User: The target is mitochondrial ATP synthase subunit s from Chironomini. How does the starting minibinder sit on it?

Target: MFSQLKISSSLFKPVHSGRQFFWWVNMMFNRVDGERIKALGHDRCTAEWLLRNGSCVKFTSAPNPLCDYNLLPPENSKFFVQEIIAEDAGISHIGFSHIKGCTKLEKIVLKNCGYIEDEALEYLKYRKDSLKHLELIDCKNLTDSGLRCLKDLNLKTLVITNVPYVKDFEGIKAELKAALKDCDVKMEQ

Starting design: MREEFLFNKRTFFRRFRKNRRWRLRFFKRNLDEFEEIIEELEEESEDNEDELEFPKDLLKFVLRN

The two are predicted to dock like this:
Amino acid sequence: MFSQLKISSSLFKPVHSGRQFFWWVNMMFNRVDGERIKALGHDRCTAEWLLRNGSCVKFTSAPNPLCDYNLLPPENSKFFVQEIIAEDAGISHIGFSHIKGCTKLEKIVLKNCGYIEDEALEYLKYRKDSLKHLELIDCKNLTDSGLRCLKDLNLKTLVITNVPYVKDFEGIKAELKAALKDCDVKMEQ
Amino acid sequence: MREEFLFNKRTFFRRFRKNRRWRLRFFKRNLDEFEEIIEELEEESEDNEDELEFPKDLLKFVLRN
């Protein structure tokens, strides 16, 4: 049953049965449907993933973010994800492969997203060519290892606040400033 | 400790306020797996019946609608 489920090791299974149900819900709501991506494309499926998990998404064609799943355009609509704006959202690494095909993705803001751990940050490299702005605000479960993944990006702005599990904060900050040339790096532990 | 902050009824409702129709359809489409998960959790955690109250109430709601 749950002991036979294979998911990433970075999202720990809870020990109490009631909390295991909500863990299962998180896994299921973040899952990637490869056939749907093949049929409708990464931008549509990313928007669906974000919205069903309480995140907002901004399209290149619209001035304001969409935050209500029910207002998503019909399936035959074409749009491109430009920004991810997630506050208190349920998105986790399980769903982050959605962004691999979002070629117009420029900005990601994650605020108080406790399901985001180091493994999610490993996916950002797939959007290295388009991703310029990243804000990780109160994402408290990130560690030194996760933040080191950011060195391989071409960011113009990086904001990181409240990362209590980062052990060598000043070292990581120095590494990021050295690696991310021409990037405005603002970090506060 | 981390699991206590992330996997509970409060975070479920906070996250899903704007997708009620979608999530009802989701549980209906996945009803067999939903029922199976509830049954398996009951067997593994006989002493945690109170923690399964909301999941069981949700299942009853989905079955009626």

Advisor: Its three helices cover a largely aromatic patch. Binder F7, F12, F16, F26, F27 and F34 lie against a surface including target F21, F22, W24, V25, M28 and F29. All structures and binding effects here are computed, not measured.

User: Binder F12 contacts target F22 and V25, F34 contacts target F21 and W24, and E40 has no steady partner. Does F12M+F34W+E40T improve binding?

Advisor: No, predicted binding declines sharply, with no reliable pose. Reshaping two aromatic contacts may spoil the fit, but no single change can be blamed.

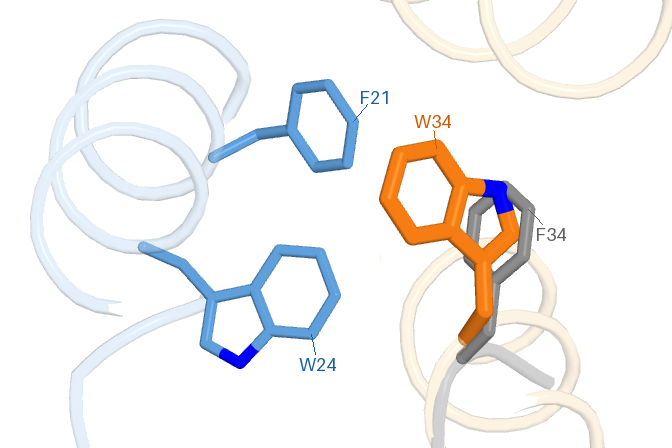
F34W beside target F21 and W24, with the old side chain gray, the new orange and target residues blue. These views use one predicted model apiece and draw its polar contacts as dashes; the discussion ignores those that don't recur across predictions.

User: Binder F7 nestles among target residues including F22, W23 and Y115, while W22 meets target F29, R52 and Y69. Is F7Y+W22V better or worse?

Advisor: A far worse binder is predicted, without a dependable pose. Tyrosine's hydroxyl may be awkward to bury, or valine too short.

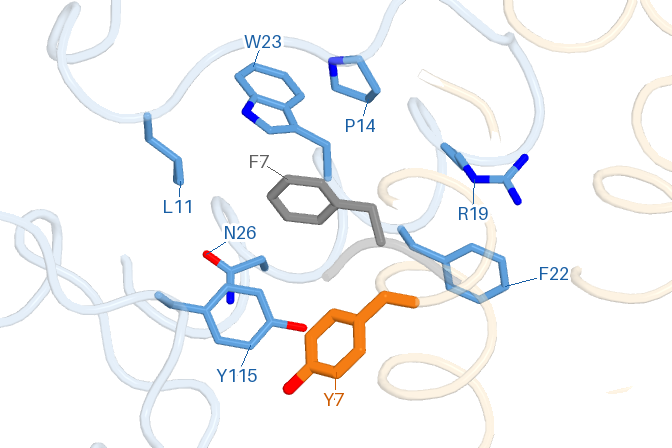
F7Y laid onto the earlier pose, with target residues including F22, W23 and Y115.

User: Binder K18 grazes the target from C67 to N70, and I38 has no steady contact. Would K18E+I38M mature affinity?

Advisor: No, predicted affinity erodes badly, and the placement becomes uncertain. Glutamate might repel target D68, though such faint contacts explain little.

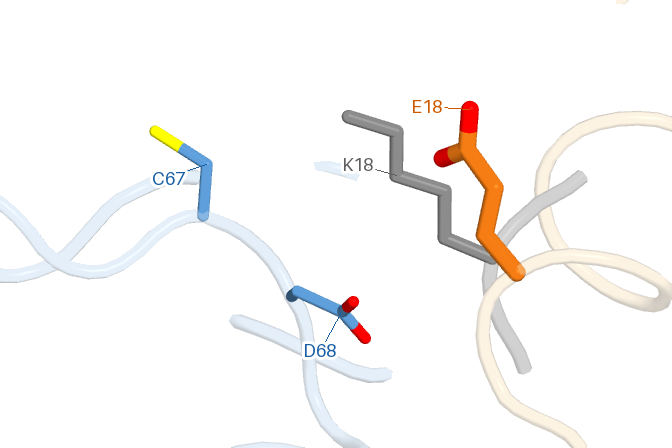
K18E with target C67 and D68.

User: Binder L41 rests on target S17, Q20 and F21, E44 brushes target Q20, and F54 meets target F22. Does L41D+E44H+F54M improve on the running best?

Advisor: No, modelled binding falls steeply, and no clear pose emerges. A charge against target F21 could be costly, as could losing the ring at binder position 54.

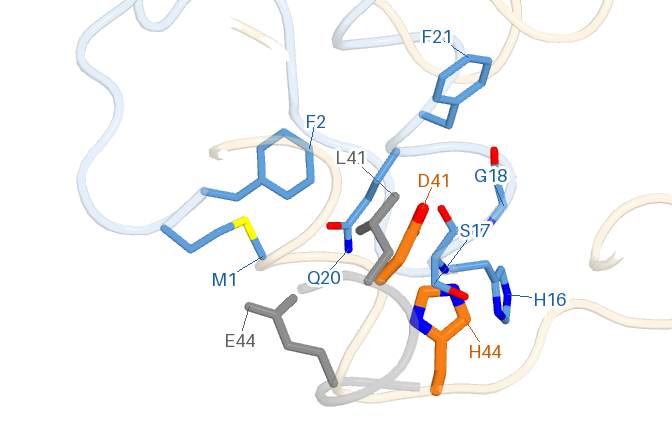
L41D and E44H laid onto the earlier pose, near target S17, Q20 and F21.

User: Binder F26 lies on target M28 and F29, while E44 and L58 skim target Q20 and F21, respectively. Which way does F26I+E44L+L58R go?

Advisor: This candidate is predicted to be much worse, with no trustworthy pose. Branched isoleucine may fit poorly, or arginine may bring unwelcome charge near target F21.

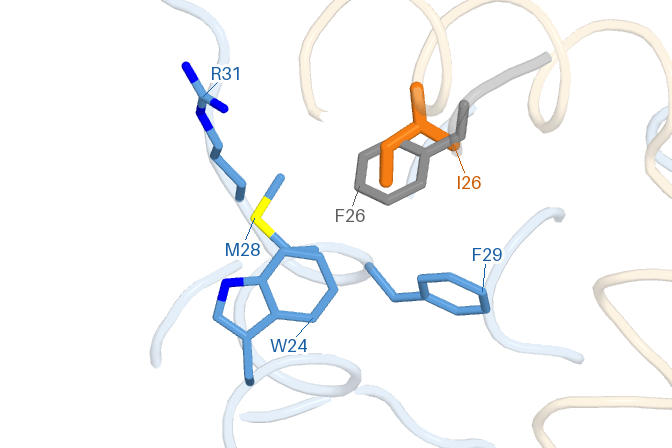
F26I with target W24, M28, F29 and R31.

User: Is F26M+L41M affinity-maturing? It replaces the binder's ring on target M28 and F29 and its leucine on target S17, Q20 and F21.

Advisor: Yes, predicted affinity rises, making this the running best. The pose shifts: binder M26 keeps its partners and adds target R52, while M41 retains target S17 and F21. Binder F27 and N30 gain target M28. Flexible, nonpolar methionines may settle in more easily, though their contributions cannot be separated.

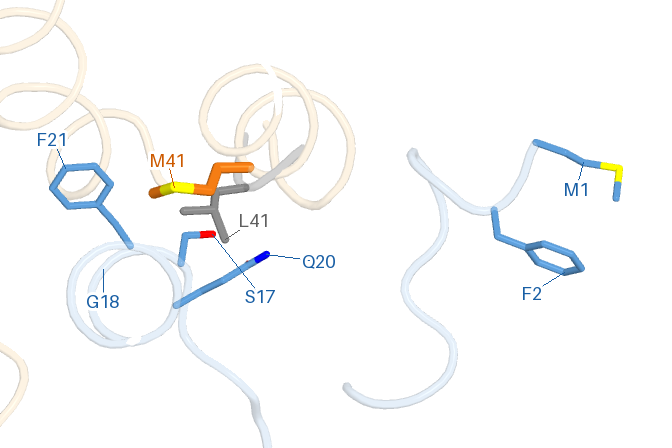
L41M with target residues including S17, Q20 and F21.

User: Binder N8 only grazes target F22, as E44 does target Q20. Does N8D+E44S improve binding?

Advisor: No, predicted binding is on a par, so the running best stays. Binder D8 leans on target F22, and S44 has no steady partner. Binder R15 gains a salt bridge to target D88 while other contacts disappear, perhaps balancing out.

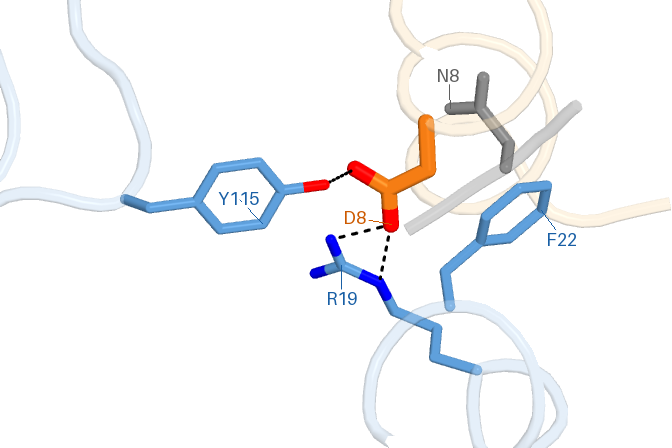
N8D with target R19, F22 and Y115.

User: Binder T11 makes slight contact with target Y115. Does T11V make a better or worse binder?

Advisor: Far worse, by prediction, and no pose is convincing. Valine swaps a hydroxyl for a methyl and is a poor helix former, but the contacts do not explain so large a loss.

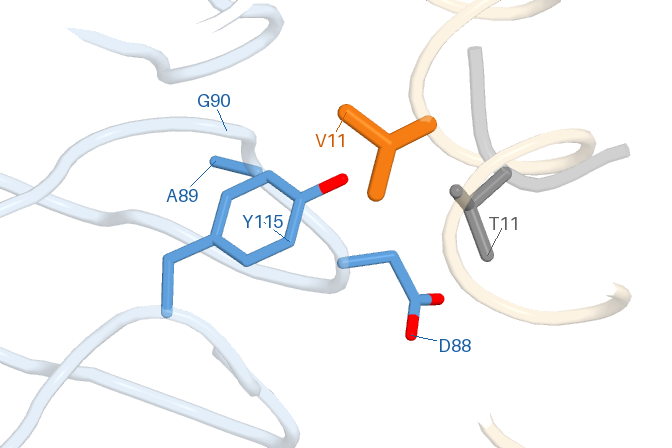
T11V with target D88, A89, G90 and Y115.

User: Binder W22 sits against target F29, R52 and Y69. Would W22L mature affinity?

Advisor: Yes, computed affinity rises greatly, and this becomes the running best. Binder L22 keeps target R52 and Y69 but releases F29, while binder R15 forms a salt bridge with target D88. Leucine may fit with less crowding than tryptophan while reaching farther than valine, which was only tried alongside F7Y.

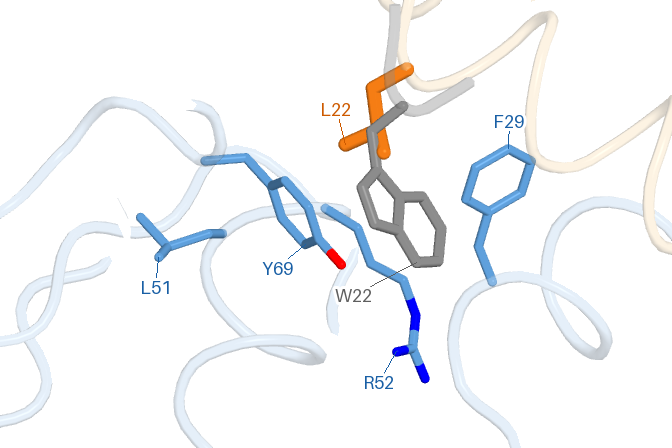
W22L with target F29, L51, R52 and Y69.

User: Binder R23 lies along target F29 and hydrogen-bonds to the backbone of target R52. Does R23L improve binding?

Advisor: No, predicted binding declines. The pose shifts, and binder L23 keeps target F29 but cannot supply the hydrogen bond. Arginine's polar tip probably matters alongside its nonpolar stem.

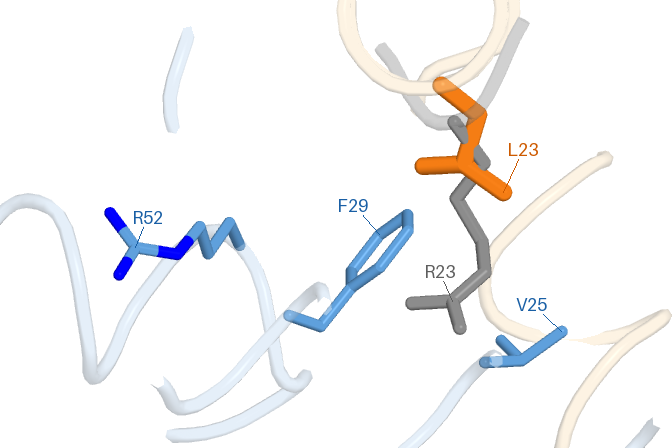
R23L with target V25, F29 and R52.

User: Binder N8 brushes target F22, E33 hydrogen-bonds to target W24 and pairs with R31, and E51 hydrogen-bonds to target S17 and G18. Is N8L+E33W+E51Q better or worse?

Advisor: A much worse binder is expected, with its placement unresolved. Losing the salt bridge from binder E33 is one plausible cause among these changes.

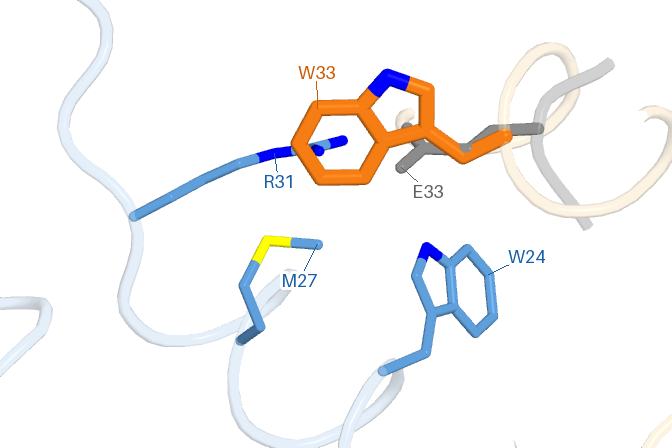
E33W laid onto the earlier pose, with target W24, M27 and R31.

User: Binder F7 touches target R19, F22, W23, N26 and Y115, and R14 pairs with target D88. Is F7Y+R14K affinity-maturing?

Advisor: No, it erodes predicted affinity. Neither new residue holds a steady target contact. Both candidates containing F7Y lose ground, suggesting the hydroxyl is unwelcome, though neither isolates it.

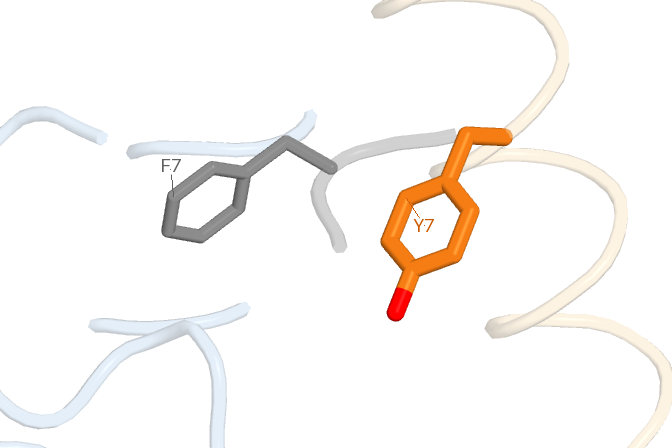
F7Y, with the old binder laid onto the new pose and no target residue close enough to draw.

User: Binder K18 now pairs with target D88, M26 contacts target M28, F29 and R52, and E33 engages target W24 and R31. Does K18D+M26R+E33F improve binding?

Advisor: No, predicted binding drops heavily, leaving no credible pose. The changes remove the side chains behind two salt bridges and put charge on a nonpolar patch, any of which could hurt.

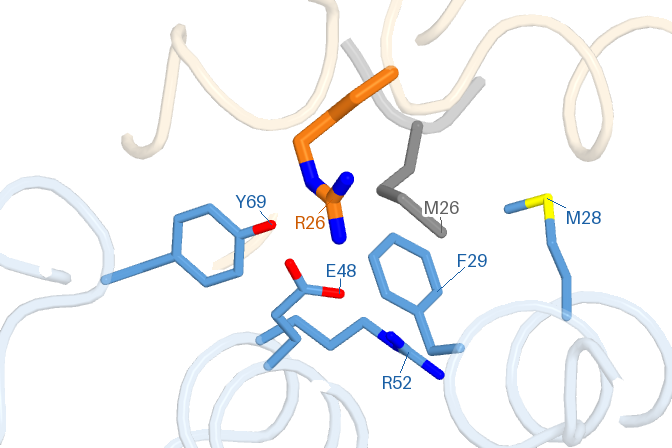
M26R laid onto the earlier pose, with target residues including M28, F29 and R52.

User: Binder R14 and R15 both pair with target D88, R15 also hydrogen-bonds to the target backbone there and at A89, and P55 touches target F21. Is R14K+R15M+P55A better or worse?

Advisor: A better binder is predicted, and it becomes the running best. In a shifted pose, binder K14 keeps the salt bridge, M15 moves onto target N53 and G54, and A55 stays on target F21. Binder N8 gains a hydrogen bond to target Y115. Replacing proline may steady the third helix, but no change earns sole credit.

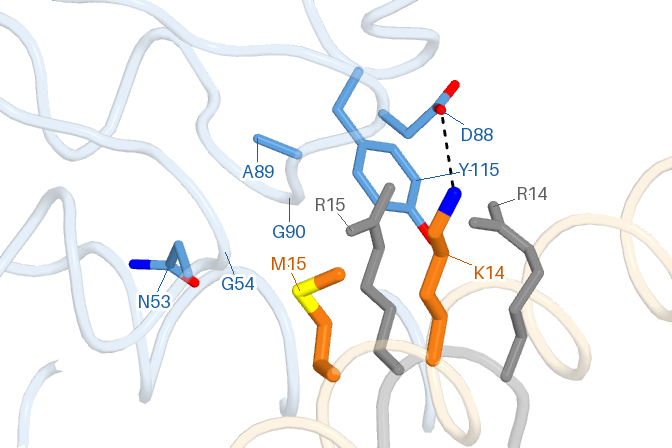
R15M and R14K with target residues including N53, G54 and D88.

User: Binder N19 skims target Y69 and N70, R23 holds target F29 and the R52 backbone, and M41 rests on target Q20 and F21. Would N19T+R23L+M41T mature affinity?

Advisor: No, modelled affinity erodes severely. Binder T19 only grazes target L51 and R52, L23 again lacks the hydrogen bond, and T41 scarcely reaches its partners. Weaker packing at position 41 may compound the cost of R23L.

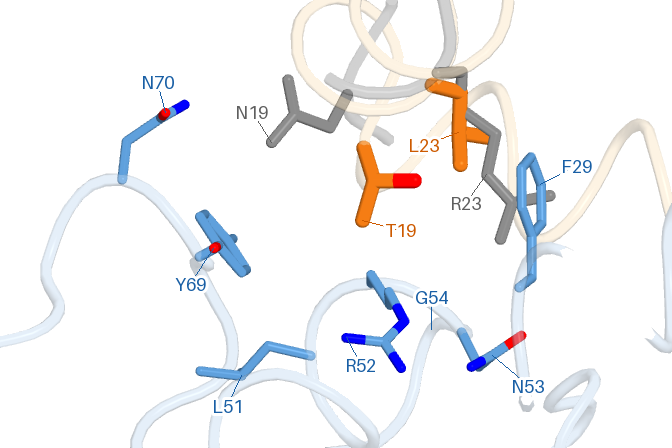
R23L and N19T with target residues including F29, R52 and Y69.

User: Which design is best overall?

Advisor: The one carrying R14K+R15M+W22L+F26M+L41M+P55A, predicted to bind far better than the start, with a confidently modelled interface.

Final design: MREEFLFNKRTFFKMFRKNRRLRLRMFKRNLDEFEEIIEEMEEESEDNEDELEFAKDLLKFVLRN

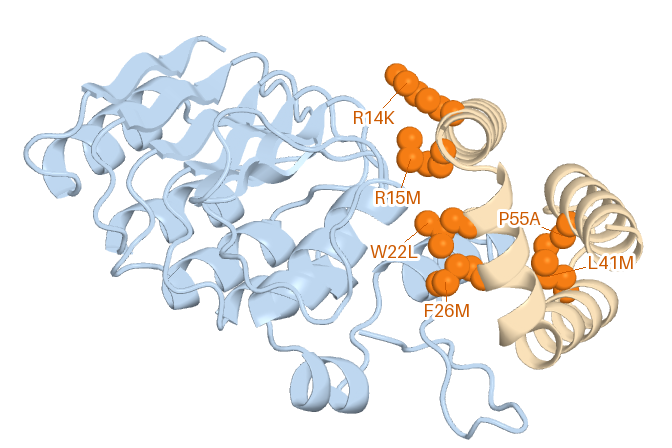
The final complex, target pale blue and binder pale orange, with side chains that differ from the start as orange spheres.

User: What does this target want from a binder?

Advisor: The predictions favor nonpolar cover for target F21, F22, W24, M28 and F29, supplied by binder F12, F27, F34, I37 and F54 and by methionines at 26 and 41. Binder F7 meets target Y115, and leucine suits position 22, against target R52 and Y69. Around this core, they favor binder R23 reaching the target R52 backbone, E33 engaging target W24 and R31, and a positive residue at 14 facing target D88.

They disfavor binder T11V and R23L, each tested alone. Less certainly, since these came in combinations, they argue against tyrosine at binder position 7, acids at 18, aromatics at 33, and charged or β-branched residues at 26 and 41.